The ferric uptake regulation protein of Campylobacter presents a site with two kinds of chemistry. The edge of a β-strand offers backbone hydrogen bonds, while that strand and a neighboring helix expose hydrophobic side chains bordered by charged ones. A binder must satisfy the polar backbone and cover the greasy surface in a single arrangement.

The target sequence is: MGNEAVFNNFLNIILSKKAKNSIPRKEILKILFYNKHISINEIQKIYKNTHKKQVSISTIYNTLNLLKKYNLLTIIKSKNSTKYEMNIHLNHDHLICKKCGKIIEFKDEVLQNLQKGISKKYDFIIQGHILSLEGICDKCKK

The starting design, an 89-residue minibinder, is: DPPDEVPDDPQGVGRFLSALVRALPPPFVITLQFFLRDPDGEGEVTIRLERDEDGRLRATVPPDVPPGMEAVRRFVRELADLAREVARQ

Structure prediction before any mutation:
């Protein structure tokens, strides 16, 4: 349940920086989120079945390259196929360059331990968190 | 009148955010979102701390406390106060 909220948050961040008119990209990202170990052809089939039109292979590759650039893509190569999987999870923290959009994933145990303490003290449960740190990377500074 | 209370566990989040504010070179944005559940439902709260190129620090907190979920409402209010305190340093 929490992973869908993580995905929606990243979708809003990534798409707001790049493309008001990226409907195919948004839909490809959804397919990657809901389907583990998926090939290019499987992405294309699901897109066509859902939207009743075909998305180009180049659009799929551009979306995969976006995820790869931000370290959000796992590529699983075998003898007969290449499969893809989106790396997005609750309780993972992100460094984001505001200028180029580079994302570096990290994990902070202090915040996770604070969540546990708060959940024990109060009459509610913290299911998880997303921490995003946006700044300007060294390459984008002058 | 004095403040009613300063709870310990939200103070830990305040110290964590203060450490980030001190460690990050400006400009930056810190967005911290919690996903919450109690017997009355599920919700989320988002805190945003922003420092511009001039070094000015601002906090953006939820404008309203989420309806229902009384324990969550108390936590969110305390967290918003902590975020504002962090922004004043």
């Amino acid at each position: 349940m929490g992973n869908e909220a993580v995905f929606n948050n990243f979708l809003n961040i990534i798409l707001s920086k790049k493309a008001k008119n990226s409907i195919p990209r948004k839909e490809i990202l959804k397919i990657l989120f809901y389907n583990k170990h998926i090939s290019i052809n499987e992405i294309q089939k699901i897109y066509k079945n859902t939207h009743k039109k075909q998305v180009s292979i180049s659009t799929i590759y551009n979306t995969l390259n976006l995820l790869k650039k931000y370290n959000l893509l796992t590529i699983i190569k075998s003898k007969n196929s290449t499969k893809y999987e989106m790396n997005i999870h609750l309780n993972h923290d992100h460094l984001i360059c505001k200028k180029c959009g580079k994302i570096i994933e990290f994990k902070d145990e202090v915040l996770q331990n604070l969540q546990k303490g708060i959940s024990k003290k109060y009459d509610f449960i913290i299911q998880g968190h997303i921490l995003s740190l946006e700044g300007i990377c060294d390459k984008c500074k002058k | 009148d004095p403040p009613d209370e300063v709870p310990d566990d939200p103070q830990g989040v305040g110290r964590f955010l203060s450490a980030l504010v001190r460690a990050l070179p400006p400009p930056f944005v810190i967005t911290l979102q919690f996903f919450l559940r109690d017997p009355d439902g599920e919700g989320e709260v988002t805190i945003r701390l922003e420092r511009d190129e001039d070094g000015r620090l601002r906090a953006t907190v939820p404008p309203d406390v989420p309806p229902g979920m009384e324990a969550v409402r108390r936590f969110v209010r305390e967290l918003a106060d902590l975020a504002r305190e962090v922004a004043r340093q």

All structures and binding outcomes here are computed, not measured. In the starting model, the binder's first strand pairs with the target between Ile125 and Glu134. Its first helix lies against target Leu111 and Leu131, and its second against target Ile118 and Phe124. Mutations always refer to the binder, and each variant is compared with the parent sequence, the best design up to that point.

## Variant 1: positions 28 and 75

The predicted effect of Phe28→Met/Phe75→Glu is strongly unfavorable for binding. Binder Phe28, on the first strand, only grazes target Glu134 and Gly135, whereas Phe75, on the second helix, rests against target Ile118 and Phe124. The variant cannot be placed reliably on the target. A carboxylate facing that hydrophobic patch is a plausible cause, although neither mutation is tested alone.

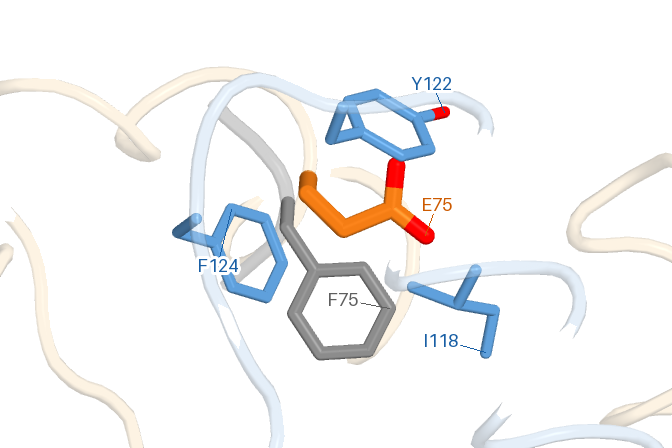
Phe75→Glu, overlaid on the parent's pose, with the old side chain gray, the new one orange, and target Ile118, Tyr122 and Phe124 blue. The close-ups each come from a single predicted structure, whose polar contacts are dashed; some don't hold up in repeat predictions, and the text doesn't count them.

## Variant 2: position 9

Asp9→Tyr is likely to be about neutral for binding relative to the parent sequence. In the binder's N-terminal loop, the aspartate touches target Ile118, and the tyrosine extends that contact to target Leu114 and Gly117. Covering more of the helix brings no evident benefit, and Asp9 stays.

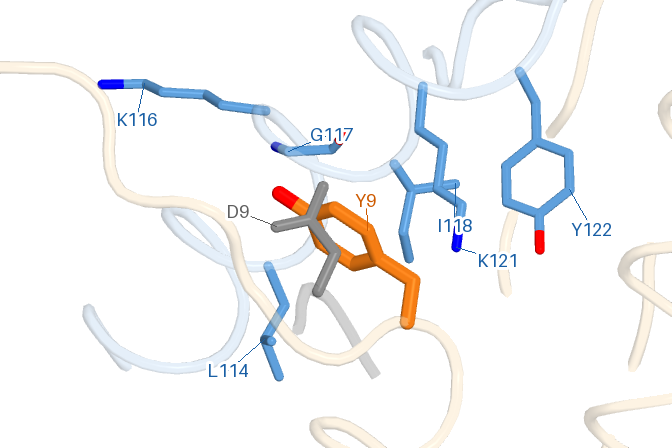
Asp9→Tyr beside target Leu114, Gly117, Ile118 and Lys121.

## Variant 3: position 33

Modeled binding strength for Gln33→Met seems level with the parent's. Either residue on the binder's first strand forms a backbone hydrogen bond with target Ile130, and methionine adds a contact with target Asn9. The position probably contributes mainly through its backbone, and the mutation is not kept.

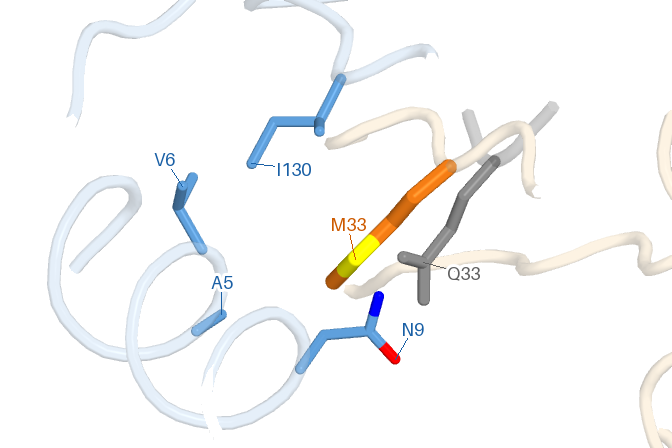
Gln33→Met with target Ala5, Val6, Asn9 and Ile130.

## Variant 4: positions 16 and 29

For Phe16→Tyr/Val29→Thr, the computed effect on binding is favorable. Binder Phe16, on the first helix, sits against target Asp108, Val110, Leu111 and Leu131. Tyrosine preserves these contacts, reaches target Leu114 and forms a hydrogen bond with Asp108. On the first strand, threonine retains valine's packing and backbone bond with target Glu134 while adding a hydrogen bond to target Lys98.

Each mutation roughly conserves shape and offers a hydroxyl to a charged neighbor, so either or both may account for the gain. The pair is carried forward.

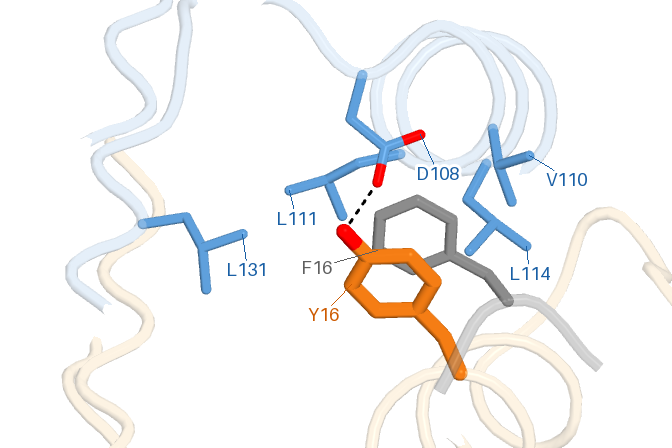
Phe16→Tyr among target Asp108, Val110, Leu111, Leu114 and Leu131.

## Variant 5: position 24

Leu24→Met is expected to be roughly neutral for binding. This binder loop residue moves from a glancing contact with target Leu133 to a fuller one. The flexibility of methionine may offset the extra packing, and the parent is retained.

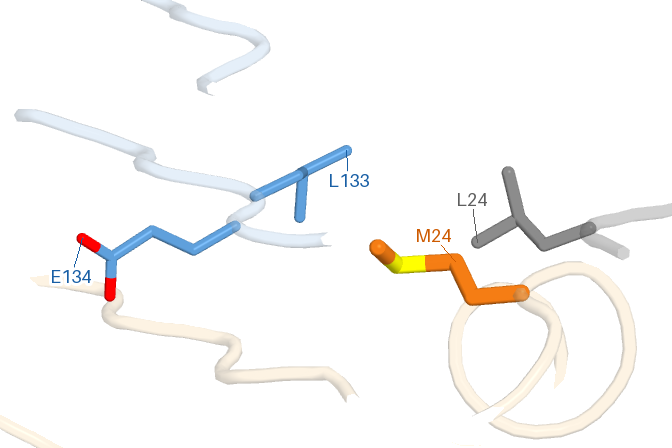
Leu24→Met near target Leu133 and Glu134.

## Variant 6: position 1

Predicted binding strength for Asp1→Ser is higher than for the parent sequence. Neither residue at the binder's N-terminus holds a persistent contact with the target, so the contacts do not explain the gain. Ser1 joins the parent sequence.

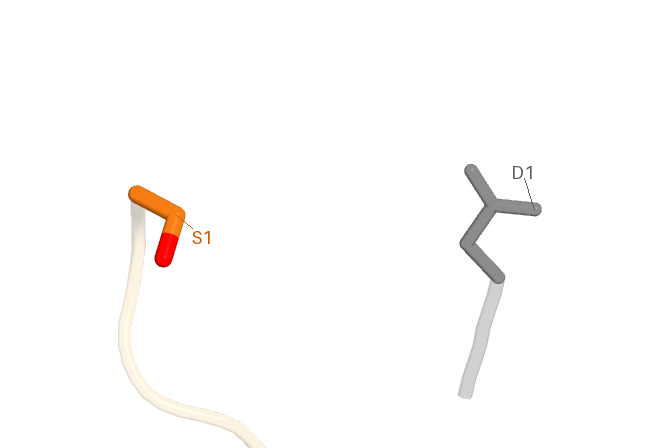
Asp1→Ser, with the old binder overlaid on the new pose and no target residue near enough to draw.

## Variant 7: positions 16, 37 and 75

The modeled effect of Tyr16→Leu/Arg37→Lys/Phe75→Tyr is strongly unfavorable for binding. Binder Leu16 keeps only target Leu111 from the tyrosine's contacts, giving up the hydrogen bond to target Asp108. Lys37 preserves arginine's backbone bond to target Ile125 and contact with Gln127, and Tyr75 still meets target Ile118 and Phe124.

Elsewhere, binder Leu20 and Phe34 gain some packing, but Val6 leaves target Leu114 and Asp9 loses a salt bridge that the parent now makes with target Lys121. Position 16 is the likeliest culprit, though it is not isolated.

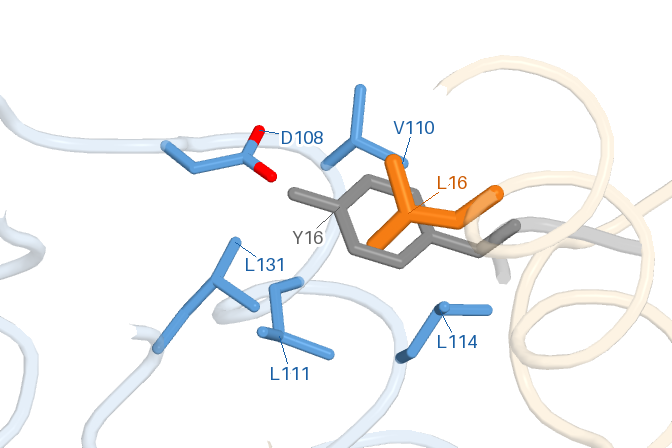
Tyr16→Leu with target Asp108, Val110, Leu111, Leu114 and Leu131.

## Variant 8: position 78

Relative to the parent, Glu78→Asn is predicted to be about neutral for binding. Glutamate on the binder's second helix forms a hydrogen bond with target Tyr122, which the shorter asparagine scarcely reaches. That bond appears dispensable, perhaps because water can replace it. Glu78 remains.

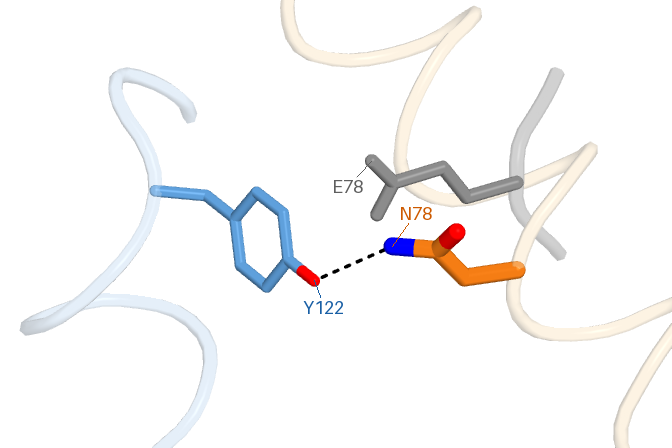
Glu78→Asn next to target Tyr122.

## Variant 9: positions 6, 11 and 14

Computed binding strength for Val6→Leu/Gln11→Glu/Gly14→Ala exceeds the parent's. Binder Leu6, like valine, lies on target Leu114, while positions 11 and 14 in the first helix make no lasting target contact before or after. Nearby, binder Asp8 gains contact with target Ile118, Asp9 with target Tyr122, and Val13 with target Leu114. Binder Pro10 and Tyr16 release target Tyr122 and Leu114, respectively.

The larger leucine may reseat the loop, and alanine may steady the helix better than glycine, but the contributions cannot be separated. All three mutations are carried forward.

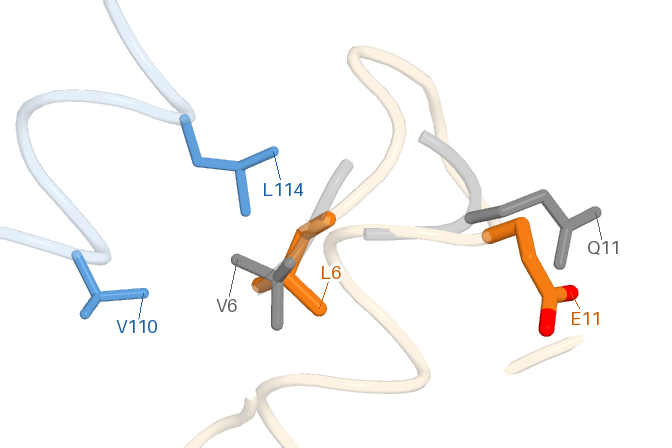
Val6→Leu/Gln11→Glu with target Val110 and Leu114.

## Variant 10: position 32

Leu32→Tyr has a strongly unfavorable predicted effect on binding. Leucine on the binder's first strand nestles against target Leu111 and Leu131. Tyrosine keeps both and adds target His129 and a hydrogen bond to target Gln115. However, binder Phe34 loses target Leu111, and the Asp9 salt bridge breaks. The ring probably crowds a space that leucine already fills.

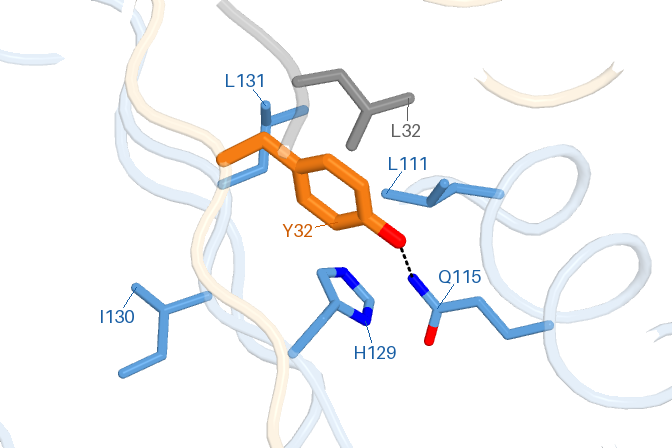
Leu32→Tyr among target Leu111, Gln115, His129 and Leu131.

## Variant 11: position 13

Val13→Trp is expected to be highly detrimental to binding. Valine on the binder's first helix touches target Leu114, and tryptophan also spreads over target Leu111, Gln115 and Ile118. Binder Tyr16 regains target Leu114, but Asp8, Asp9 and Phe34 lose their packing with target Ile118, Tyr122 and Leu111, respectively. The bulky indole seems to win its contacts by displacing its neighbors.

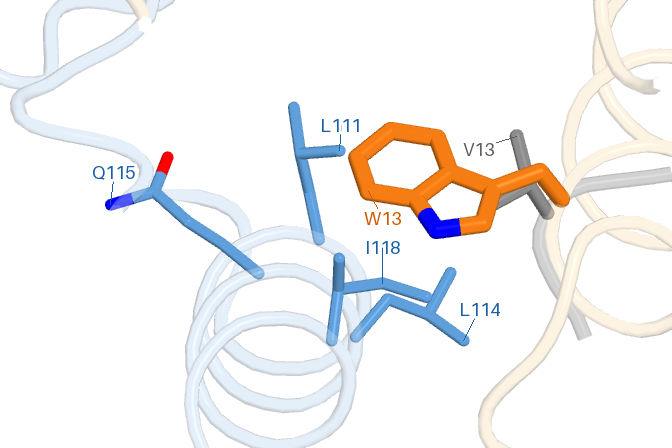
Val13→Trp against target Leu111, Leu114, Gln115 and Ile118.

## Variant 12: position 7

Modeled binding strength for Pro7→Leu seems lower than for the parent sequence. Both residues merely brush target Leu114. Yet binder Leu6, Asp8 and Asp9 all lose packing against the target, while Tyr16 regains Leu114. Proline restricts the backbone, and may serve here by holding the loop in a useful shape.

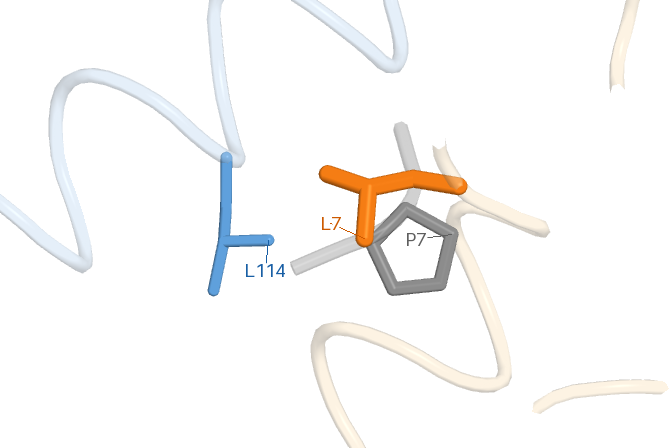
Pro7→Leu near target Leu114, with the old binder overlaid on the new pose.

## Variant 13: positions 16 and 29

The computed effect of Tyr16→Ile/Thr29→Pro is strongly unfavorable for binding, and no dependable bound arrangement emerges. Isoleucine lacks the ring and hydroxyl that binder Tyr16 presents around target Asp108. Proline has neither threonine's hydroxyl for target Lys98 nor a backbone NH for strand pairing near target Glu134. Either mutation could be responsible.

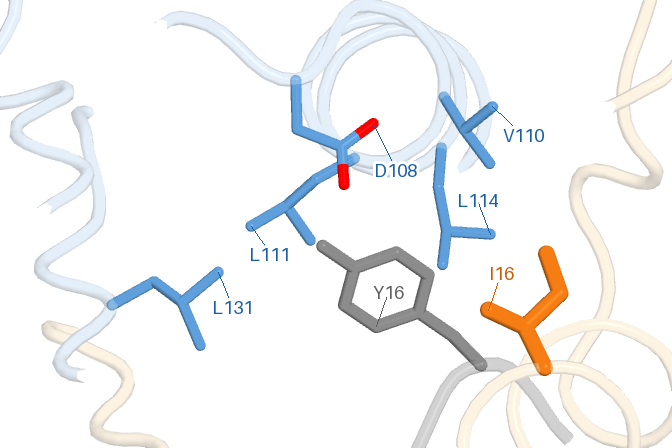
Tyr16→Ile overlaid on the parent's pose, with target Asp108, Val110, Leu111 and Leu131.

## Variant 14: positions 30 and 72

Ile30→Asn/Val72→Ser is predicted to be severely detrimental to binding. In the parent, Ile30 on the first strand covers target Leu133, and Val72 on the second helix covers target Phe124. The variant's placement is too uncertain to assign contacts. Polar groups presumably suit these hydrophobic partners poorly and may also weaken the binder's fold.

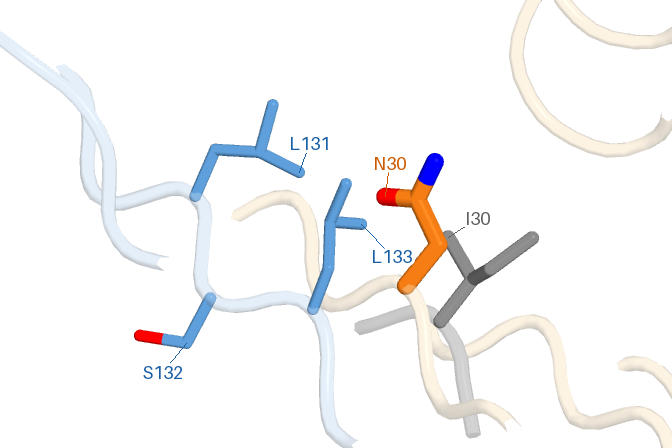
Ile30→Asn beside target Leu131, Ser132 and Leu133.

## Variant 15: positions 9, 36 and 38

Predicted binding strength for Asp9→Ser/Leu36→Gly/Asp38→Val falls below the parent's. Binder Ser9 gives up the salt bridge to target Lys121 and the contact with Tyr122, only skimming target Ile118. On the first strand, Gly36 loses leucine's packing with target Phe124 and Ile126, while Val38 touches Phe124 as aspartate does.

Binder Pro10 and Phe34 pick up contacts as Asp8 and Val13 shed others. The missing charge and the missing leucine are both plausible causes.

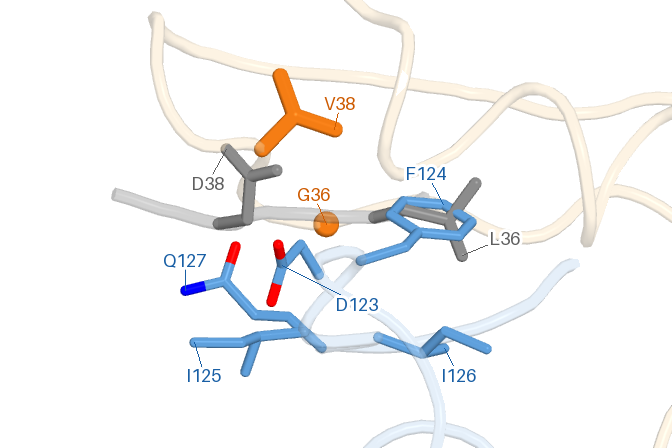
Leu36→Gly/Asp38→Val along target Asp123 to Gln127, with the old binder overlaid on the new pose.

## Variant 16: position 6

For Leu6→Asp, the modeled effect on binding is unfavorable. The aspartate abandons leucine's contact with target Leu114. Binder Val13 also leaves Leu114, although Tyr16 returns to it, and binder Asp8 leaves target Ile118. A nonpolar residue here, whether valine or leucine, appears to fasten the loop to the target helix.

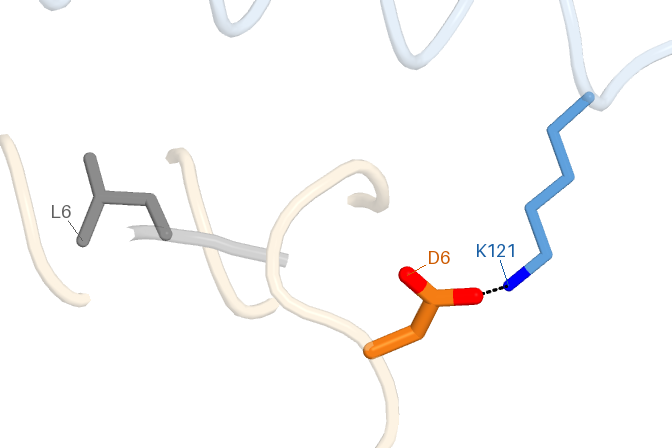
Leu6→Asp and target Lys121, with the old binder overlaid on the new pose.

## Variant 17: positions 35 and 74

Phe35→Glu/Arg74→Asp is expected to be very detrimental to binding. Binder Glu35 maintains the backbone bonds to target Gln127 and Gly128 but loses the ring's packing with target His129 and Ile130. Binder Asp8 also slips off target Ile118. Position 74, on the second helix, has no stable target contact in parent or variant. Loss of the ring is the most direct explanation, though the added negative charge could also matter.

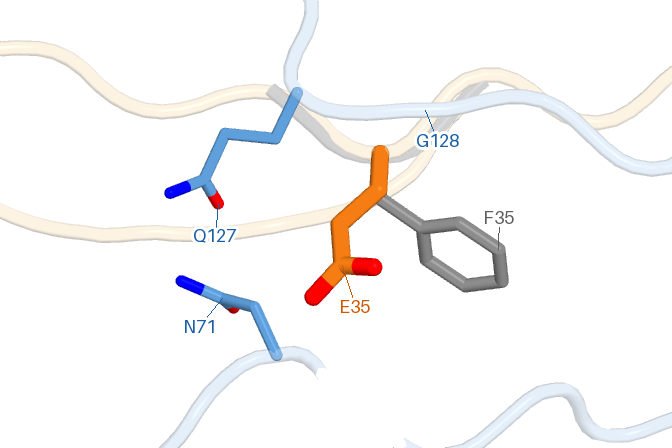
Phe35→Glu with target Asn71, Gln127 and Gly128, the old binder overlaid on the new pose.

## Variant 18: positions 9, 39 and 42

Computed binding strength for Asp9→Leu/Pro39→Tyr/Glu42→Leu is far lower than for the parent sequence. Binder Leu9 trades the salt bridge and the contact with target Tyr122 for packing against target Gly117, Ile118 and Lys121, while binder Leu6 and Asp8 lose their hold on that helix. Binder Tyr39 drops proline's faint loop contact with target Asp123, and position 42, on the second strand, remains disengaged. Rearrangement of the N-terminal loop may contribute, but effects of the other two mutations on the fold cannot be excluded.

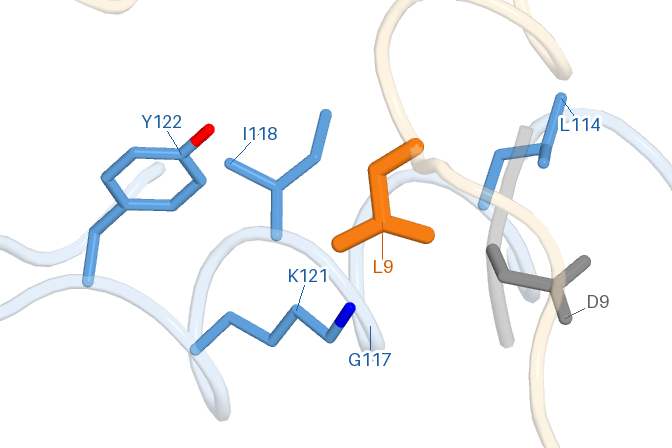
Asp9→Leu beside target Leu114, Gly117, Ile118, Lys121 and Tyr122.

## The resulting design

The best design overall carries Asp1→Ser/Val6→Leu/Gln11→Glu/Gly14→Ala/Phe16→Tyr/Val29→Thr, from variants 4, 6 and 9. It is predicted to bind far better than the starting design, and its interface is modeled with confidence.

Its sequence is: SPPDELPDDPEGVARYLSALVRALPPPFTITLQFFLRDPDGEGEVTIRLERDEDGRLRATVPPDVPPGMEAVRRFVRELADLAREVARQ

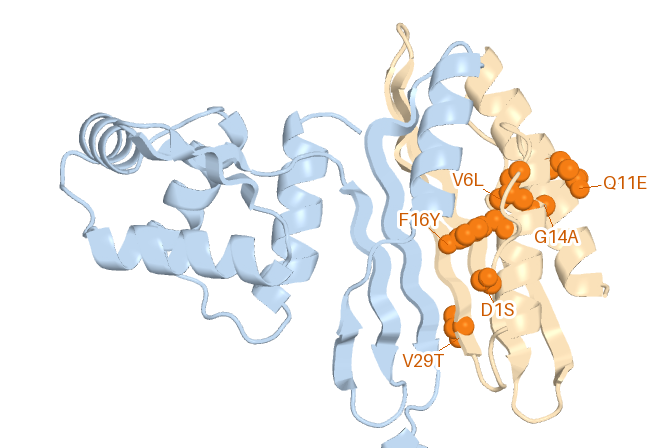
The whole final complex, with the target pale blue, the binder pale orange and side chains that differ from the start as orange spheres.

The predictions favor a binder strand paired with target Ile125 to Glu134 through the backbones of positions 29, 31, 33, 35 and 37. Hydrophobic side chains accompany that pairing: binder Ile30 on target Leu133, a leucine-sized residue at 32 on target Leu111 and Leu131, and rings at 34 and 35 near target His129. Binder Leu36, Val72 and Phe75 surround target Phe124.

At the margins, the favored designs match polar groups to target charges, with Tyr16 facing target Asp108, Thr29 facing target Lys98, and Asp9 facing target Lys121. The two hydroxyls arrive together, and Asp9 tolerates tyrosine before its salt bridge appears, so their individual worth is uncertain. The models also favor modest nonpolar residues at binder positions 6 and 13 against target Leu114, with proline at 7.

They disfavor bulky aromatics at 13 and 32, even when these add contacts, and aspartate at 6. Combinations that put proline in the pairing strand, or replace hydrophobic anchors with polar residues or glycine, also fare poorly in the predictions.